Q: The target is a DUF6894 domain-containing protein from Alphaproteobacteria, or possibly one domain of it, and the binder is a 94-residue minibinder.

Target sequence: MPRFFIDSDDGNLHVHDDEGQDFPDAESARRLATAMLPDMAREKVASGDPSTFLVQVRDEAGVTLYQGTLSFVGAWRDPAASA

Starting binder sequence: SNFLDRDVAFPGFIDGDEPPKIYEVTADQKEDAFEAIANGEEPEVPPMTEEEYKEAVKYMIEELKKLLEYLKEQGYSELAIEAVENEIKLLEEQ

Co-folded model of the target and the binder:
Amino acid sequence: MPRFFIDSDDGNLHVHDDEGQDFPDAESARRLATAMLPDMAREKVASGDPSTFLVQVRDEAGVTLYQGTLSFVGAWRDPAASA
Amino acid sequence: SNFLDRDVAFPGFIDGDEPPKIYEVTADQKEDAFEAIANGEEPEVPPMTEEEYKEAVKYMIEELKKLLEYLKEQGYSELAIEAVENEIKLLEEQ
């Protein structure tokens, strides 16, 4: 099975995957990577601060094959309150 | 301090090479919307008009530029910085 490397970044902590994992294909690695995004975001959603959560999948050559980004920004809906 | 009418959020998701998907959610909808988006599903939220969508995208770009400056000041990895720059670029292309 080919080996892939899954990196993540929640805006505070960047995790570079030096070990990798074996998957049947790149799509399987992508599915595992994207499943991390909601868990990373759960703790920051309540703050309302702008946040971006990133995952990526690299192959053994170091080529990025996939990047998924979940972002969040809060806003005041009433334009008069924001003016 | 003033009391505000309501609190809203604009979650956005970029899935690989696909166009950004942007939503408007209230505080009541935040967790359910994030769970749906993370599972590749459409959240159960009212659709935005074209004008509301354009304003939401414009607002997101402005806030993401502030986040970008913060990441650069804190010395975050080039990967995180490039990801935010790419998100801004894709939103500006809409």

Where do the two meet?

A: The site is the edge of a target sheet, along the strand from Tyr66 to Ala75, together with a neighbouring helix and the sheet's face. The binder's first strand pairs with that edge, and its three helices cover the surfaces on either side. Structures and outcomes alike are computed predictions, with no lab measurement behind them.

Q: Each mutant carries one binder swap and is compared with the parent sequence, meaning the best design so far. Can you tell me whether Asp7Asn damages the interface?

A: Yes, predicted binding suffers. In the parent sequence, Asp7 lies on the first strand and only grazes the target's Ala75 and Trp76. Asparagine is similar in size but neutral, so the charge may matter. The mutant cannot be placed reliably on the target, however, which leaves the cause open.

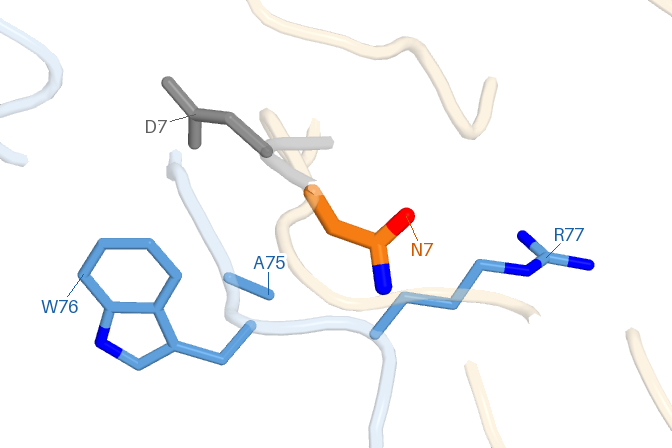
Asp7Asn laid onto the parent's pose, with the old side chain gray, the new one orange, and target Ala75, Trp76 and Arg77 blue. The close-ups each come from a single predicted structure, whose polar contacts are dashed; the discussion ignores those that don't recur across predictions.

Q: How would Pro11Leu change the interaction with the target?

A: It is predicted to strengthen it greatly, and this mutant becomes the parent sequence. Proline, midway along the first strand, hardly reaches the target's Ser71 and Phe72, whereas leucine rests against Phe72. Leucine probably offers both a better hydrophobic fit and a backbone better suited to a strand. Other contacts shift too: binder Glu31 gains a salt bridge to target Arg42, and binder Phe34 leaves target Phe72.

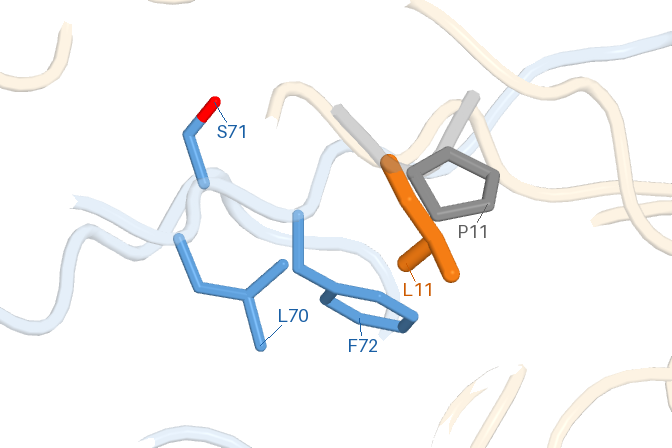
Pro11Leu beside target Leu70, Ser71 and Phe72.

Q: Briefly: Val84Ala and binding?

A: No clear effect is predicted, so the parent sequence stays. Valine, in the binder's third helix, leans on target Thr52, while alanine makes no lasting contact. That contact appears dispensable.

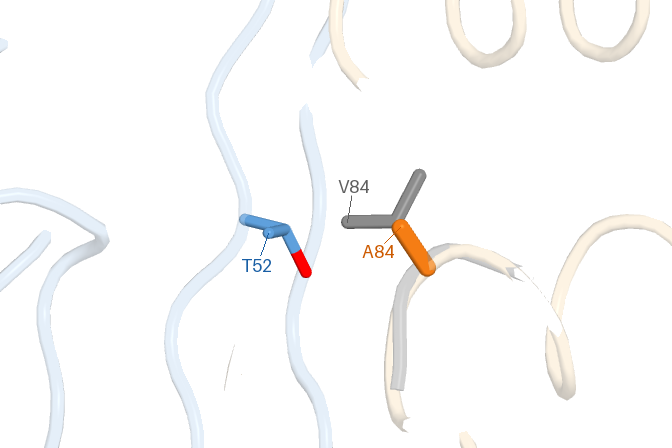
Val84Ala near target Thr52.

Q: Can Tyr59Phe be regarded as beneficial for engaging the target?

A: No, it is predicted to be inconsequential, and tyrosine stays. Either ring, projecting from the binder's second helix, covers target Val73, Gly74 and Ala75. Removing the hydroxyl costs a hydrogen bond to the Gly74 backbone, which seems to contribute little.

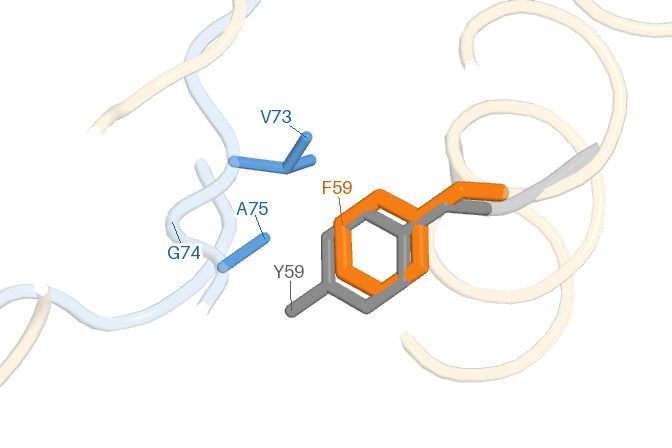
Tyr59Phe with target Val73, Gly74 and Ala75.

Q: Does Val84Leu damage the interface?

A: No, predicted binding holds about level, and the swap is not kept. Despite its greater size, leucine also fails to maintain valine's contact with target Thr52. The position seems tolerant of both smaller and larger aliphatic side chains.

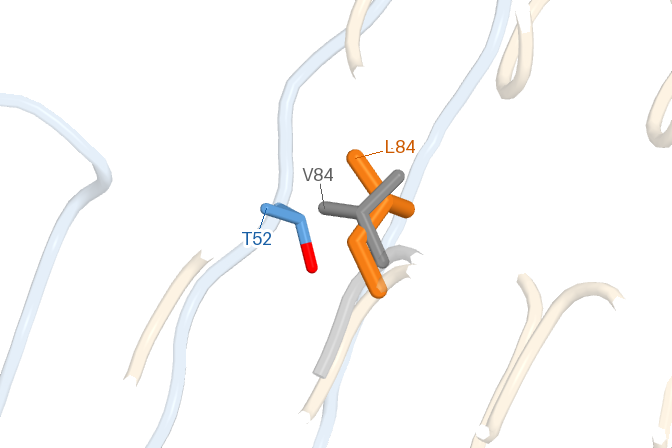
Val84Leu near target Thr52.

Q: What would Asp15Arg do to the interaction?

A: It is expected to weaken it severely. Aspartate sits at the end of the binder's first strand, forming a salt bridge with target Arg30 and a hydrogen bond with target Tyr66. Arginine still touches Tyr66, but puts a positive charge close to Arg30. Trading attraction for repulsion probably explains the drop.

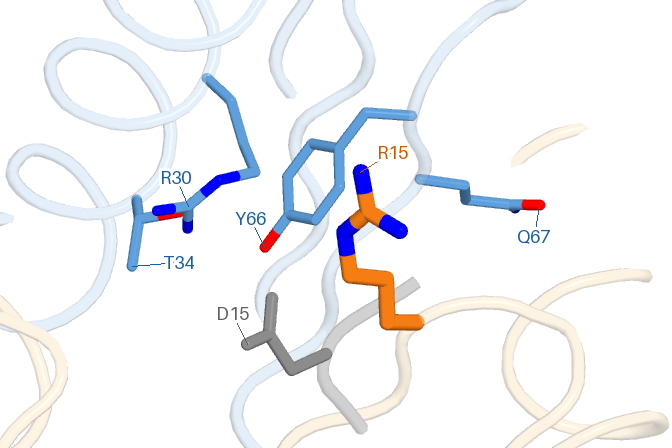
Asp15Arg among target Arg30, Thr34, Tyr66 and Gln67.

Q: In short, Glu63Trp and binding?

A: The prediction is that it impairs it. Glutamate, in the binder's second helix, lies against target Pro50 and Val73. Tryptophan keeps both, reaches target Ser51 and hydrogen-bonds to target Thr52. Meanwhile binder Tyr59 loses target Gly74, and binder Leu67 loses Pro50. The bulky ring may gain its contacts at its neighbours' expense.

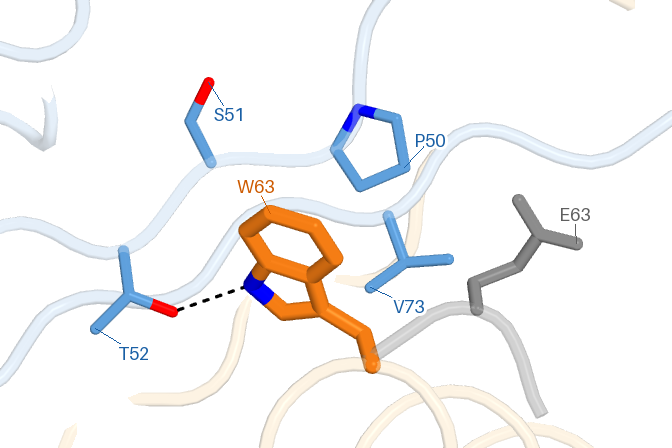
Glu63Trp with target Pro50, Ser51, Thr52 and Val73.

Q: Is Glu63Asp beneficial for engaging the target?

A: No, it is predicted to be highly detrimental. Aspartate keeps the charge and still meets target Pro50 and Val73, so the local contacts do not explain the result. Farther away, binder Glu31 and Phe34 stop packing against target Arg42, and binder Ile37 leaves target Pro38. The shorter side chain may alter how the whole binder sits.

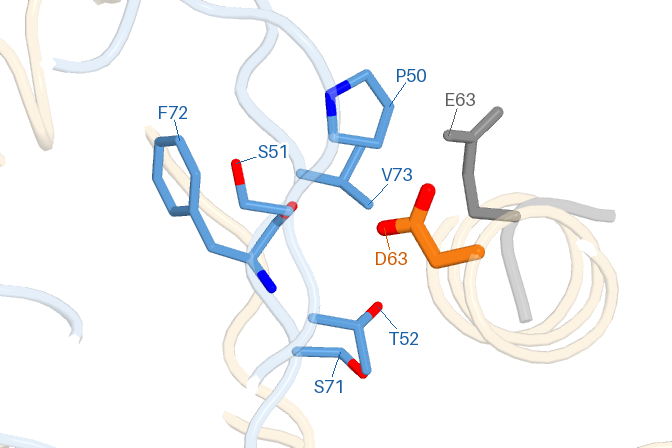
Glu63Asp, with the parent laid onto the mutant's pose, near target Pro50, Thr52, Ser71 and Val73.

Q: Can you tell me whether Phe34Val harms the interface?

A: Yes, binding is expected to suffer. From the binder's first helix, phenylalanine spans Pro38, Ala41 and Arg42 on the target helix. Valine keeps Pro38 and picks up target Leu70, but loses the other two. It is still hydrophobic, yet probably too small to cover this surface.

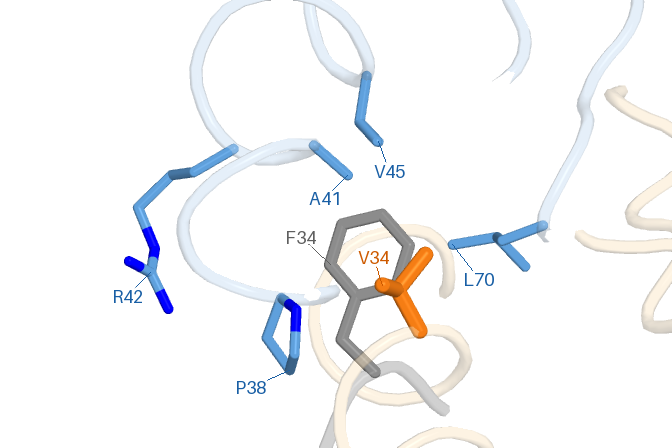
Phe34Val facing target Pro38, Ala41, Arg42, Val45 and Leu70.

Q: How would Leu11Asp change the interaction?

A: It would weaken it greatly, according to the prediction. Leucine rests on target Phe72, while the mutant has no dependable bound arrangement. Burying a carboxylate against an aromatic face means stripping away water for little return, so this position likely needs a hydrophobic side chain as well as the absence of proline.

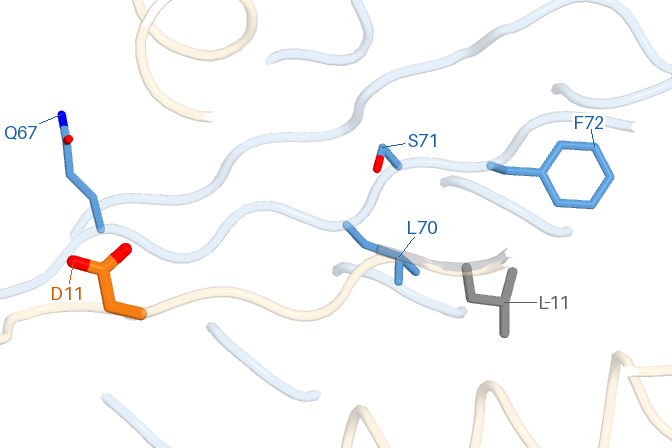
Leu11Asp laid onto the parent's pose, beside target Gln67, Leu70, Ser71 and Phe72.

Q: Briefly: Phe34Gly and binding?

A: It sharply impairs predicted binding. The ring's contacts with target Pro38, Ala41 and Arg42 vanish, and glycine merely brushes target Leu70. Glycine may also loosen the binder's helix. Taken with valine, this suggests that the more side chain is removed here, the greater the cost.

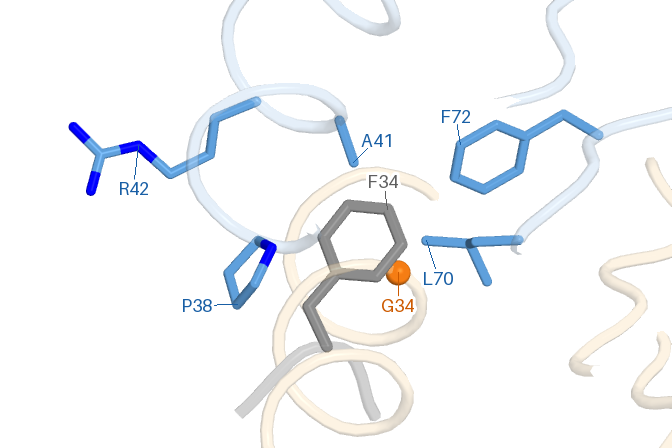
Phe34Gly facing target Pro38, Ala41, Arg42, Leu70 and Phe72.

Q: Can Ala38Leu be counted as beneficial?

A: No, it is modelled as strongly detrimental. Alanine, in the binder's first helix, sits against target Ala35. Leucine meets target Pro38 instead, while binder Ile37 loses that same proline and binder Phe34 loses target Arg42. The helices probably approach too closely here to admit a larger residue.

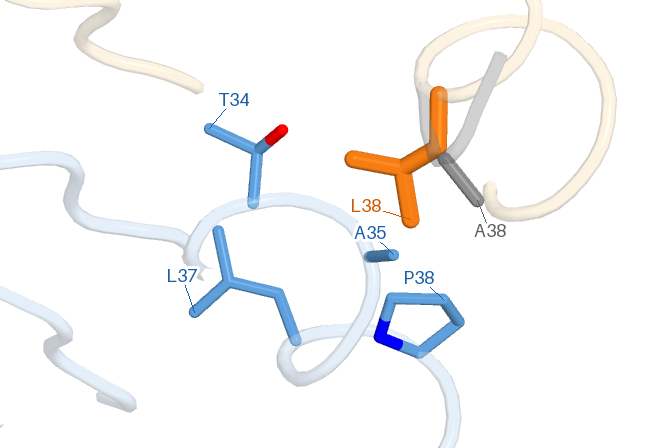
Ala38Leu by target Thr34, Ala35, Leu37 and Pro38.

Q: Does Gly12Leu damage the interface?

A: No, predicted binding benefits, and the swap joins Pro11Leu in the parent sequence. Leucine keeps the backbone pairing with target Ser71, loses glycine's additional hydrogen bond to that residue, and adds no packing of its own. It may steady the first strand, since glycine is so flexible. Elsewhere, binder Asp5 gains contact with target Ser47, and binder Glu87 hydrogen-bonds to target Thr52.

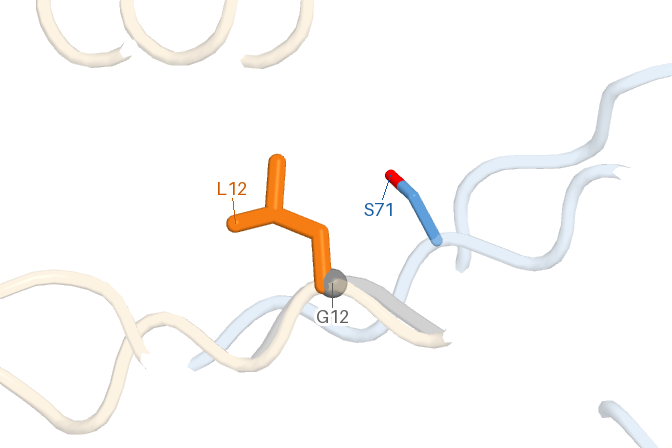
Gly12Leu opposite target Ser71.

Q: How would Ala9Arg affect the interaction?

A: It is predicted to weaken it greatly. Alanine, on the first strand, touches target Phe72. Arginine keeps that contact, reaches target Trp76 and hydrogen-bonds to the backbone of target Gly74. However, binder Asp5 loses target Ser47, and binder Arg6 loses target Gly48 and Gly74. The long, charged side chain may displace the binder's opening loop.

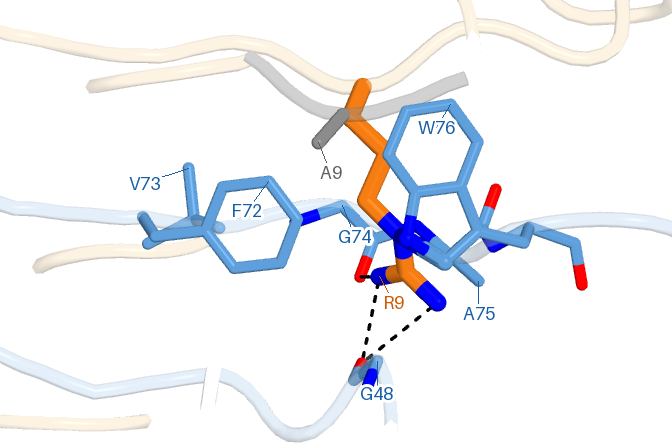
Ala9Arg among target Gly48, Phe72, Gly74 and Trp76.

Q: In brief, Phe13Asp and binding?

A: It impairs it heavily in the prediction. Phenylalanine reaches from the first strand to Thr34 and Leu37 on the target helix. Aspartate loses both and only skims target Thr69 and Leu70. It likely leaves a gap and puts charge on a largely nonpolar surface.

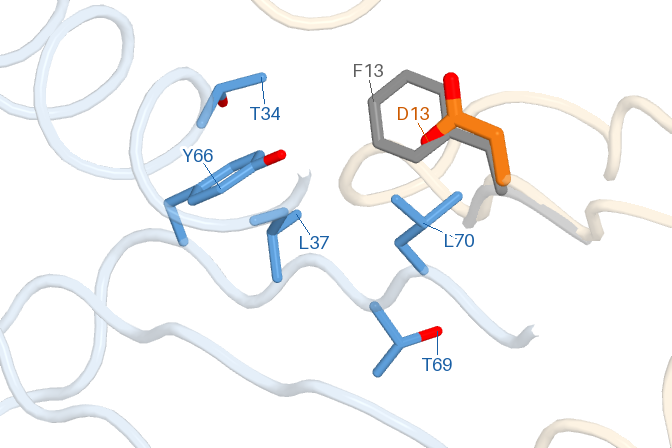
Phe13Asp with target Thr34, Leu37, Tyr66, Thr69 and Leu70.

Q: Can Ala9Leu be regarded as beneficial for engagement?

A: Yes, it is predicted to be beneficial, and it enters the parent sequence. Leucine retains alanine's contact with target Phe72 and extends to target Val45, while binder Phe10 gains packing against target Val73. Set beside arginine, this suggests there is room here for a moderately larger, nonpolar side chain.

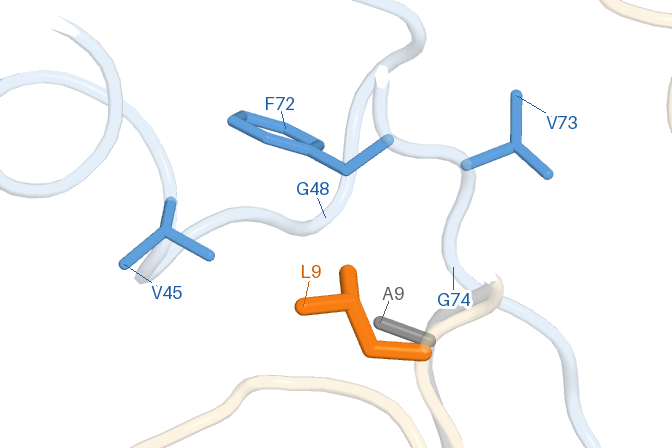
Ala9Leu among target Val45, Gly48, Phe72 and Val73.

Q: Can you say whether Val8Glu damages the interface?

A: Yes, modelled binding suffers. Both residues pair through the backbone with target Ala75, but only valine packs against Ala75 and target Arg77. Glutamate forms no salt bridge with that arginine, and binder Arg6 loses its own with target Asp49. A nearby opposite charge apparently cannot make up for valine's packing and its preference for strands.

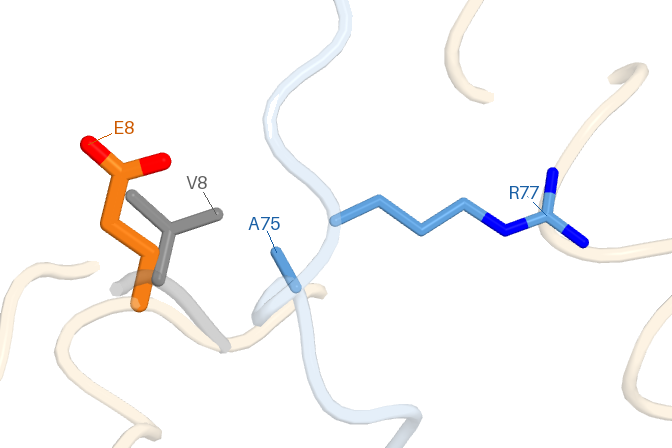
Val8Glu beside target Ala75 and Arg77.

Q: How would Ile14Leu change the interaction?

A: It is not expected to change it, so isoleucine stays. Either residue holds target Thr69 through backbone hydrogen bonding alone, which probably makes the side chain's branching unimportant.

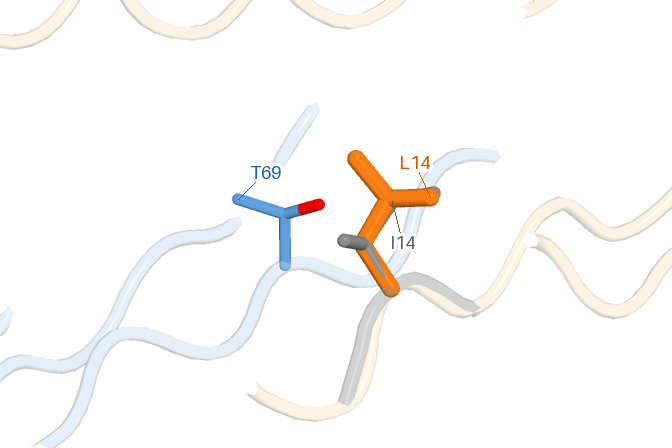
Ile14Leu opposite target Thr69.

Q: Which design ranks best overall?

A: The one combining Pro11Leu, Gly12Leu and Ala9Leu. Its predicted binding is far better than that of the starting design, and its interface is modelled with confidence.

Final binder sequence: SNFLDRDVLFLLFIDGDEPPKIYEVTADQKEDAFEAIANGEEPEVPPMTEEEYKEAVKYMIEELKKLLEYLKEQGYSELAIEAVENEIKLLEEQ

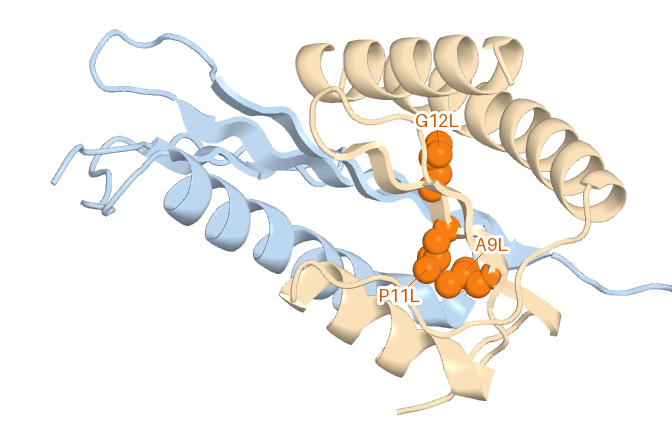
The whole final complex, with the target pale blue, the binder pale orange, and side chains that differ from the start as orange spheres.

Q: What does this target want from a binder?

A: The predictions favor a strand that pairs along the target's edge from Gln67 to Ala75 and carries mostly hydrophobic side chains. Binder Leu9 and Leu11 meet target Phe72, binder Phe13 reaches target Thr34 and Leu37, and binder Val8 covers target Ala75 and Arg77. Leucine is preferred to glycine at binder position 12, and aspartate is favored at positions 7 and 15.

On the binder's helices, they favor a large aromatic ring at 34, a small residue at 38, and glutamate over either aspartate or tryptophan at 63. Binder positions 14, 59 and 84 tolerate the conservative swaps tried.

They disfavor charge at binder positions 8, 9, 11 and 13, a positive residue facing target Arg30, shrinking binder Phe34, and added bulk that costs neighbouring residues their contacts.